Designing a nanobody against the lipoprotein OsmE

The target is the osmotically-inducible lipoprotein OsmE from Stutzerimonas nitrititolerans: MLKHAFIAIGLVTAVSGCASNSQNPLDRVTYRGEPLVKDVKHGMSQERVLALGGEPSSVTPRTARPGLCQEYVLYHDGHETPYYVTFDSSGHVDGKGFLTCAQMEENQR

The starting nanobody, numbered sequentially rather than by an antibody scheme, is: EVQLVESGGGLVQPGGSLRLSCAASGVTLSIVAMGWFRQAPGKGREFVATHSSSGGTDRTNYADSVKGRFTISRDNAGNSVYLQMNSLRAEDTAVYYCLFLGRTTGGPILYYEYWGQGTQVTVSS

Structure prediction before any mutation:
């Protein structure tokens, strides 16, 4: 799993991320069963996301574009990782990933 | 209806200071973050500063271009946010907009962004 997932995506993001935050490529595998990971899709309403994952650990206004960013902490086998879900100005999902909202915002500057 | 009213803009010489204020009225939501954005003529809206109390820890964040010169703050009641702008430069000339992030206090949890009408800041000798 790691070897195949690592080859193209992990190396490219690590190299191009000298001034940016990289996601751990294994998190998509480790947390694949989490509702926020498997079921959140582009265009999904805020209500639906909250039904899937509950209340986020924090919420912040987006800085690179209008909207908001919800930050979660996902747990698996005693490990935890940050997970963000971003919403556009109309309240619909337009992004998700294994970073804090602050890290995600740094990448979009 | 929620209304945000900015004040404190104006004309100032380079090196001068201004203090912007933004007061919220009609808010029935819990205010969990506040911020300031600006828009110069012909440009997109640019992040300036945010203050968030979401997640139980107060956090501030500043655009690199304003760090050390601008300070965001809020009153203890949480209905007003301020931007102290020191050492102003010509490139700080813009319309400044405040923003509030609200969280519902009953029923399903939802988050809403509210924007003010803007206040003009002009830095010119």
């Amino acid at each position: 799993m790691l070897k195949h997932a690592f080859i193209a995506i992990g190396l490219v993001t690590a190299v191009s991320g000298c001034a940016s935050n990289s996601q751990n490529p294994l998190d998509r595998v480790t947390y694949r069963g989490e509702p926020l990971v498997k079921d959140v899709k582009h265009g999904m309403s805020q209500e639906r996301v909250l039904a899937l994952g509950g209340e986020p650990s924090s919420v912040t206004p987006r800085t690179a574009r209008p909207g908001l960013c919800q930050e979660y902490v996902l747990y698996h086998d005693g490990h935890e990782t940050p997970y963000y879900v971003t919403f556009d100005s109309s309240g619909h999902v337009d992004g998700k990933g294994f970073l804090t909202c602050a890290q995600m915002e740094e990448n979009q500057r | 209806e929620v209304q945000l009213v900015e004040s404190g803009g104006g004309l100032v010489q380079p090196g001068g200071s201004l203090r912007l204020s933004c007061a919220a009225s009609g808010v029935t939501l819990s205010i969990v973050a506040m911020g300031w954005f600006r828009q110069a003529p012909g440009k997109g809206r640019e992040f300036v500063a945010t203050h968030s109390s979401s997640g139980g820890t107060d956090r501030t964040n500043y655009a690199d271009s304003v760090k050390g010169r601008f300070t965001i703050s809020r009153d203890n009641a949480g209905n007003s946010v301020y931007l102290q702008m020191n050492s102003l430069r010509a490139e700080d000339t813009a319309v400044y907009y405040c923003l509030f992030l609200g969280r519902t206090t009953g029923g399903p949890i939802l988050y809403y962004e509210y924007w003010g009408q803007g206040t003009q800041v002009t830095v010119s000798s």

Every structure and every effect on binding described here comes from computation, not from measurement.

1. Leu99Phe + Leu110Arg, both in the nanobody's CDR3, ranks lower than the starting design, which remains the template. In that design, Leu99 rests on the target's Pro61, and Leu110 lies against Gln46 and Glu47 on a target helix. The variant has no reliable pose, so its contacts cannot tell us which mutation is responsible.

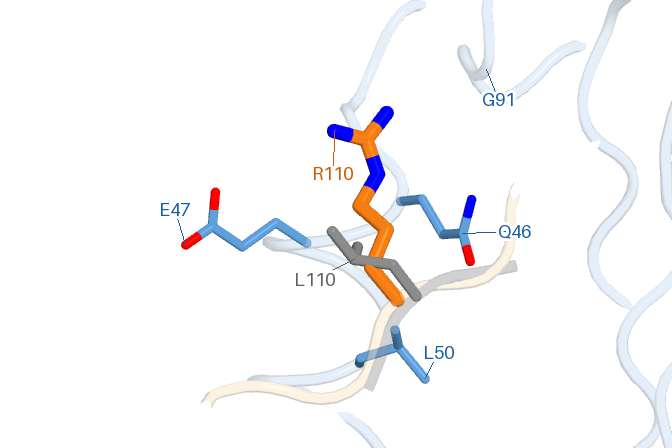
Leu110Arg near the target's Gln46, Glu47 and Leu50, with the old side chain gray, the new one orange and target residues blue. Each close-up shows one of several predicted models, with close polar atoms joined by dashes; a bond that most other predictions lack is treated as absent in the text.

2. Leu110Arg alone is predicted to improve binding and becomes the template. Arginine's long stem preserves the packing on the target's Gln46 and Glu47, while its charged tip adds a salt bridge to Glu47. That apparently outweighs a lost hydrogen bond from the nanobody's Glu113 to the target's Gly67 backbone, and it implicates Phe99 in the previous result.

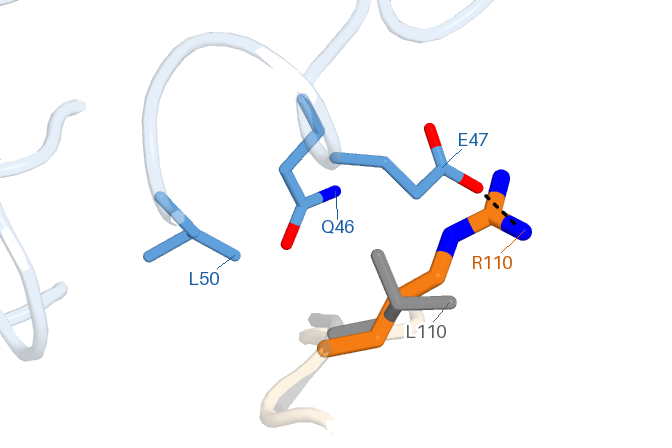
Leu110Arg beside the target's Gln46, Glu47 and Leu50.

3. Tyr111Trp, in CDR3, ranks far lower. The tyrosine packs against the target's Gln46, Pro56 and Val59, and hydrogen-bonds to Glu55 and, through its backbone, to Gln46. With tryptophan the complex cannot be modelled with confidence, perhaps because the larger ring does not fit.

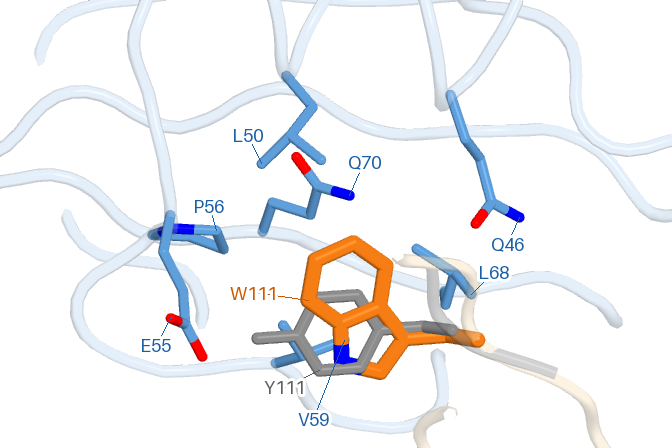
Tyr111Trp among the target's Gln46, Glu55, Pro56 and Val59.

4. Leu99Phe + Leu101Tyr ranks higher and is carried forward. Phe99 stays on the target's Pro61. Tyr101, also in CDR3, keeps Pro61 but trades the target's Val59 and Thr60 for Gly67 and Leu68, hydrogen-bonding to the Gly67 backbone. The nanobody's Val32 now reaches Val59 and its Phe37 reaches Arg65 and Pro66, although Tyr111 loses its Gln46 packing and Glu55 bond. Tyrosine's combination of ring and hydroxyl plausibly suits this site, but neither mutation is isolated.

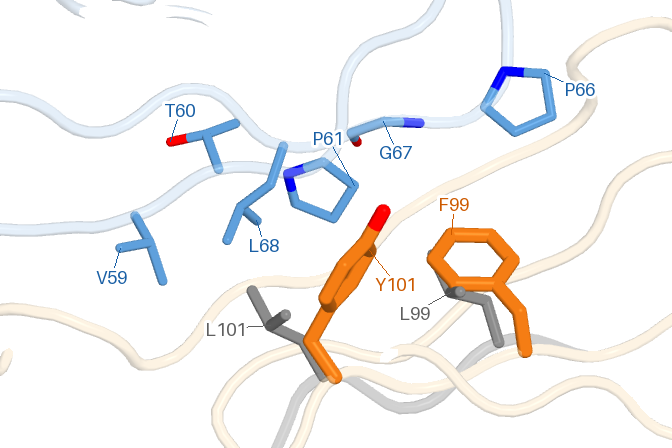
Leu99Phe + Leu101Tyr around the target's Pro61, Gly67 and Leu68.

5. Ser52Thr + Tyr101Leu is predicted to impair binding severely. In CDR2, Ser52 hydrogen-bonds to the target's Val59 backbone, whereas threonine only grazes the strand. Leu101 returns to the target's Val59 and Thr60 but cannot bond to Gly67, and the recent gains at the nanobody's Val32 and Phe37 disappear. Either mutation could account for the drop.

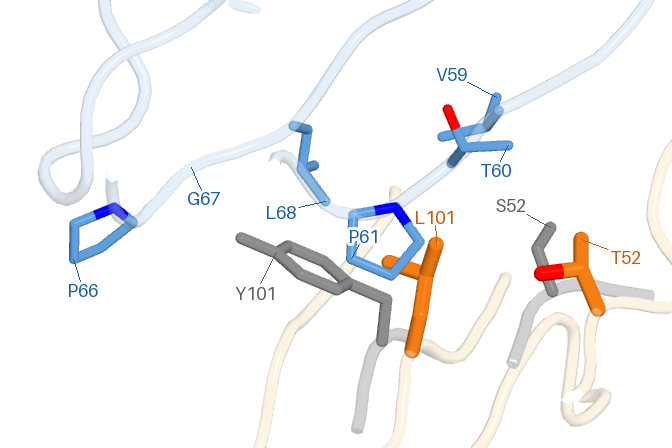
Ser52Thr + Tyr101Leu near the target's Val59, Pro61 and Gly67.

6. Ala33Val, in CDR1, ranks much lower than the template. The alanine's methyl group sits directly on the target's Pro61. Valine yields no dependable pose, which suggests there is no room for a branched side chain.

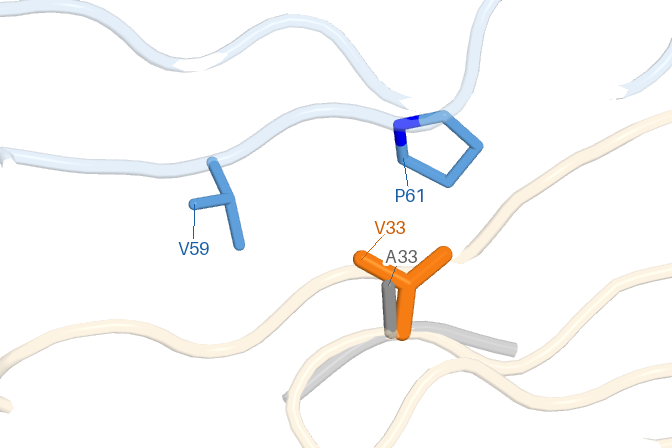
Ala33Val, laid onto the template's pose, beside the target's Val59 and Pro61.

7. With Arg103His, in CDR3, predicted binding is greatly impaired. Arginine forms a salt bridge with Glu55 in a target loop. Histidine is shorter and mostly uncharged at neutral pH, so it probably cannot replace that pairing, and the variant's placement is uncertain.

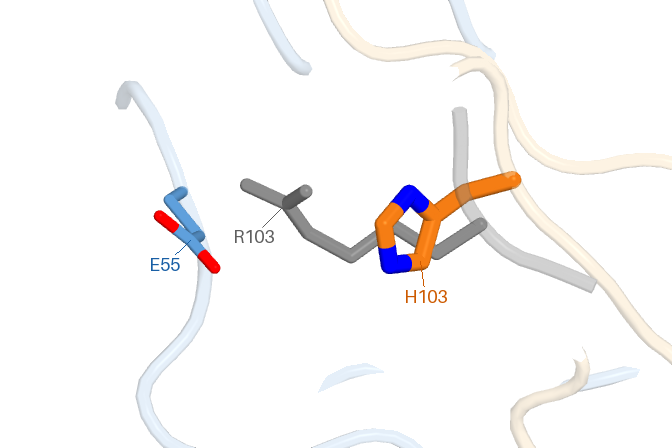
Arg103His and the target's Glu55.

8. Tyr111Pro ranks far lower. In the current template, the tyrosine lies among the target's Leu50, Pro56, Val59 and Leu68, with its backbone still bonded to Gln46. Proline removes both the aromatic ring and the backbone NH and constrains the loop, any of which might explain why no convincing pose emerges.

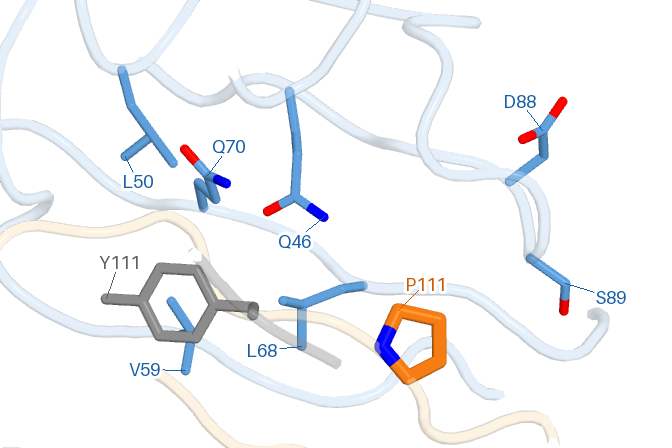
Tyr111Pro, laid onto the template's pose, near the target's Gln46, Leu50, Val59 and Leu68.

9. Gly55Ser, in CDR2, leaves the ranking essentially unchanged, and the template stays. Both residues merely brush the target's Ser57 and Ser58, so this position looks peripheral. The nanobody's Arg59 loses its hydrogen bond to the target's Val59 backbone at no evident cost.

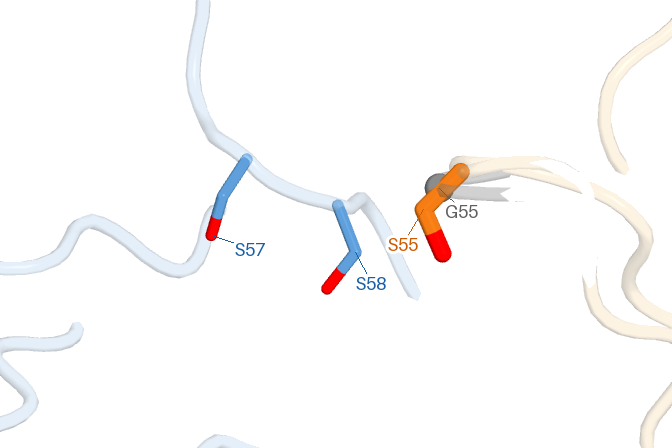
Gly55Ser beside the target's Ser57 and Ser58.

10. Ile109Leu + Tyr111Leu is predicted to impair binding sharply. Ile109, in CDR3, packs on the target's Leu50 and Glu55, next to the patch covered by Tyr111. The variant lacks a trustworthy pose. Leucine may be a poor substitute for the broad, flat ring, though the change of branching at 109 could also contribute.

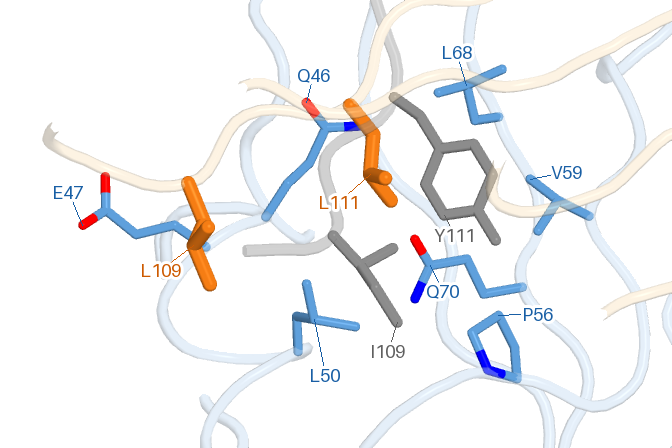
Ile109Leu + Tyr111Leu near the target's Leu50, Pro56, Val59 and Leu68.

11. Ser52Asp + Ser54Glu ranks far below the template. Both CDR2 serines hydrogen-bond to the target's Val59 backbone, and Ser54 also packs on Ser58 and Val59. No reliable complex is obtained. Two carboxylates would be costly to bury against a strand, and would repel its carbonyl oxygens, which may be the reason.

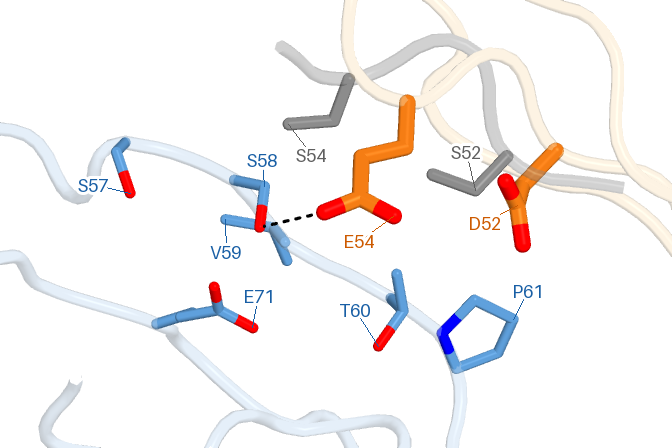
Ser52Asp + Ser54Glu along the target's Ser57 to Pro61.

12. Ser54Leu also ranks much lower. Leucine still touches the target's Val59 but gives up the backbone bond and the Ser58 contact. The nanobody's Val32, Ser52 and Arg59 all lose their interactions with Val59 too, as though the extra bulk pushes this side of the nanobody off the strand.

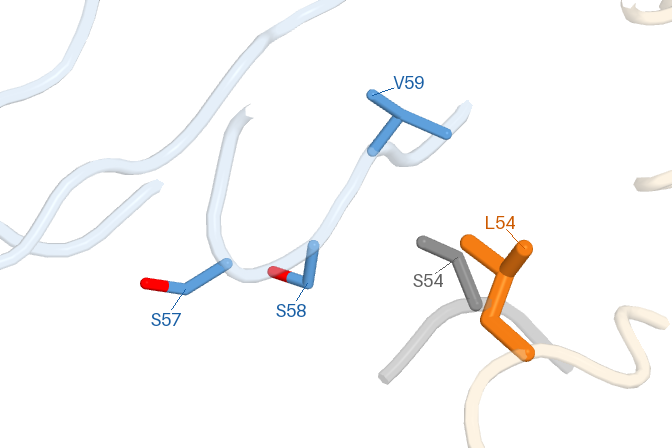
Ser54Leu beside the target's Ser57, Ser58 and Val59.

13. Arg59Glu + Glu113Asp is predicted to impair binding greatly. The nanobody's Arg59, in CDR2, hydrogen-bonds to the target's Thr60 and Val59 backbone, while Glu113, in CDR3, bonds to and packs on the target's Ser89. One mutation reverses a charge and the other shortens a side chain; without a credible pose, the contacts cannot separate their effects.

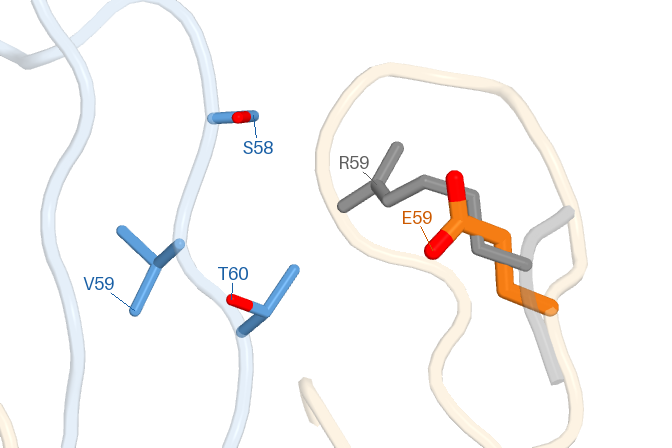
Arg59Glu near the target's Ser58, Val59 and Thr60.

14. Glu113Asp by itself ranks about level with the template, which is retained. The shorter aspartate makes no lasting contact with the target, so the Ser89 interaction seems dispensable, as does the packing of the nanobody's Tyr101 on Gly67. This points to Arg59Glu as the main liability in the previous variant.

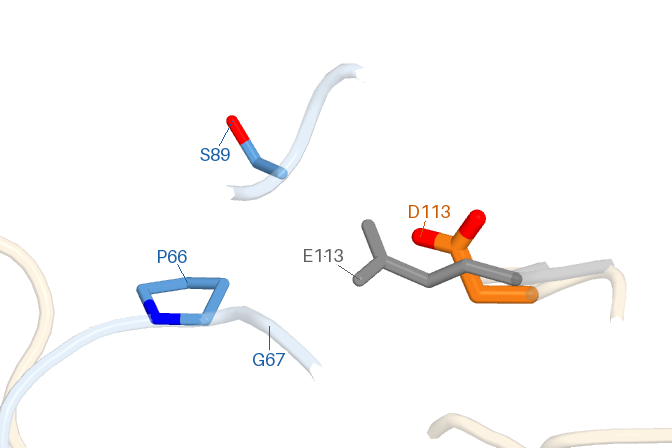
Glu113Asp near the target's Pro66, Gly67 and Ser89.

15. Phe99Ile + Arg103Lys ranks higher and becomes the new template. Lysine keeps the salt bridge to the target's Glu55. Ile99 leaves the target's Pro61 and only skims Pro66, while the nanobody's Ser52 now packs on Pro61. Both Ser52 and Ser54 lose their bonds to the target's Val59 backbone, so those bonds are evidently not essential. The contacts do not readily explain the gain or assign it to either mutation.

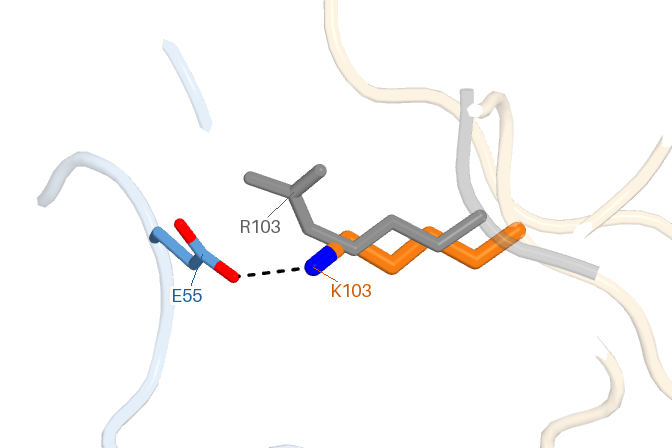
Arg103Lys and the target's Glu55.

16. Ile109Leu + Arg110Leu is predicted to impair binding. Leu109 keeps the target's Glu55 but loses Leu50, and Leu110 packs on the helix without the Glu47 salt bridge. The nanobody's Val32 and Ser52 also lose packing, and Tyr101 its hydrogen bond. The result fits the earlier advantage of arginine at 110, although 109 may share the blame.

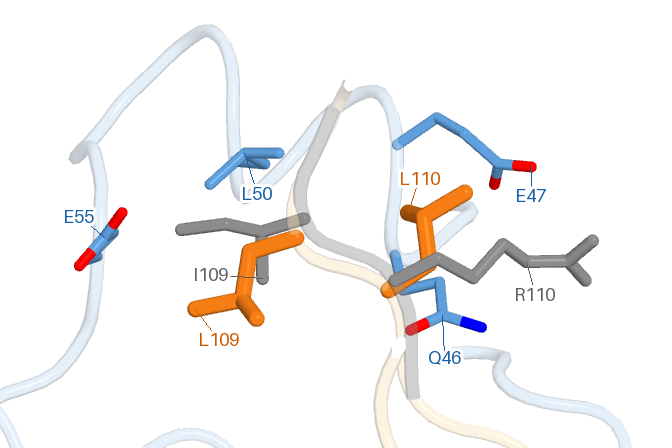
Ile109Leu + Arg110Leu beside the target's Gln46, Glu47, Leu50 and Glu55.

17. Ser54Thr + Arg110Pro ranks far lower. Thr54 packs on the target's Ser58 and bonds to the Val59 backbone, which the template's serine hardly touches. Pro110 stays on Gln46 and Glu47, and its neighbors gain some packing, but three salt bridges go: from the nanobody's positions 110, 103 and 64 to the target's Glu47, Glu55 and Arg109, respectively. Proline may be reshaping CDR3, though its effect is not isolated.

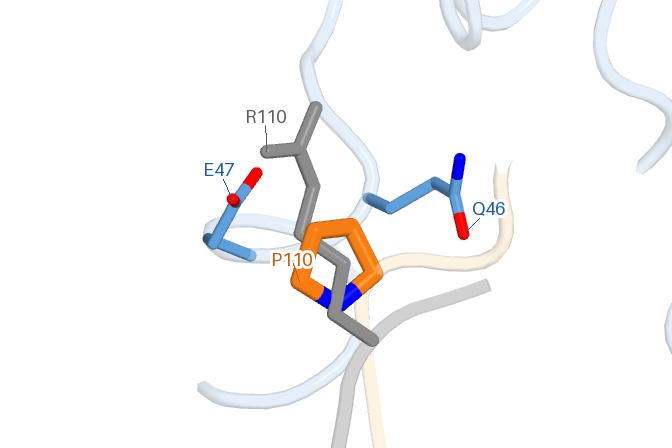
Arg110Pro against the target's Gln46 and Glu47.

18. Arg110Ser + Tyr111Phe ranks lower than the template. Phe111 reproduces the tyrosine's backbone bond to the target's Gln46 and its packing on Leu50, Val59 and Leu68. Ser110, short and neutral, loses the Glu47 salt bridge and makes only glancing contact with the helix, so it is the likelier cause.

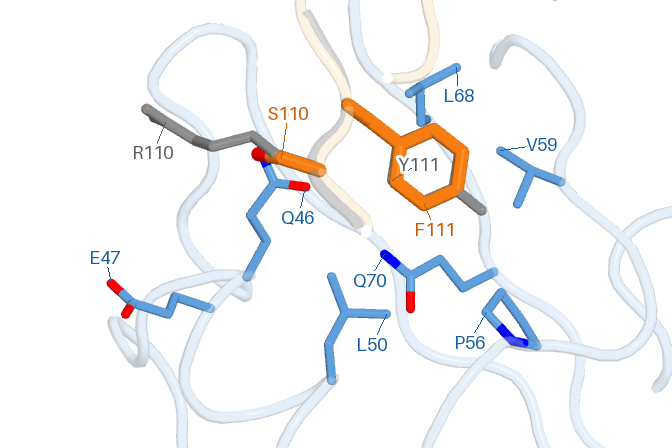
Arg110Ser + Tyr111Phe near the target's Gln46, Glu47, Leu50, Val59 and Leu68.

The best design is variant 15, which differs from the start by Leu99Ile + Leu101Tyr + Arg103Lys + Leu110Arg. It ranks far higher than the starting nanobody and has a confidently modelled interface. Its sequence is: EVQLVESGGGLVQPGGSLRLSCAASGVTLSIVAMGWFRQAPGKGREFVATHSSSGGTDRTNYADSVKGRFTISRDNAGNSVYLQMNSLRAEDTAVYYCIFYGKTTGGPIRYYEYWGQGTQVTVSS

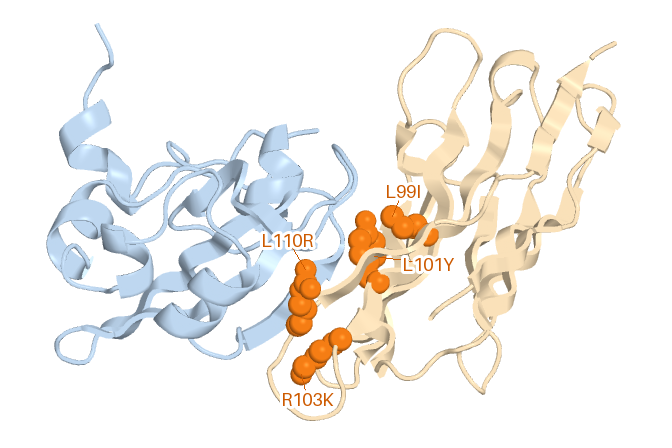
The final complex, with the target pale blue, the nanobody pale orange and the side chains that differ from the start as orange spheres.

Against OsmE, the predictions favor long, positive side chains facing two target glutamates: arginine at nanobody position 110 for Glu47, and lysine or arginine at 103 for Glu55. They also favor tyrosine at 111, covering the target's Leu50, Val59 and Leu68, with Ile109 alongside. Phenylalanine makes the same contacts at 111, but appears only in a lower-ranking pair. Tyrosine at 101, spanning the target's Pro61 and Leu68 and bonding to Gly67, is preferred, though never tested alone.

Along the target's strand from Ser58 to Pro61, the models favor small nanobody residues, namely Ala33, Ser52 and Ser54, while the framework's Phe37, Phe47 and Trp115 cover the following target loop. Nanobody positions 55 and 113 tolerate the modest changes tried. The predictions argue against extra bulk at 33 or 54, acidic residues in CDR2 facing the strand, tryptophan or proline at 111, and giving up the positive charge at 103 or 110.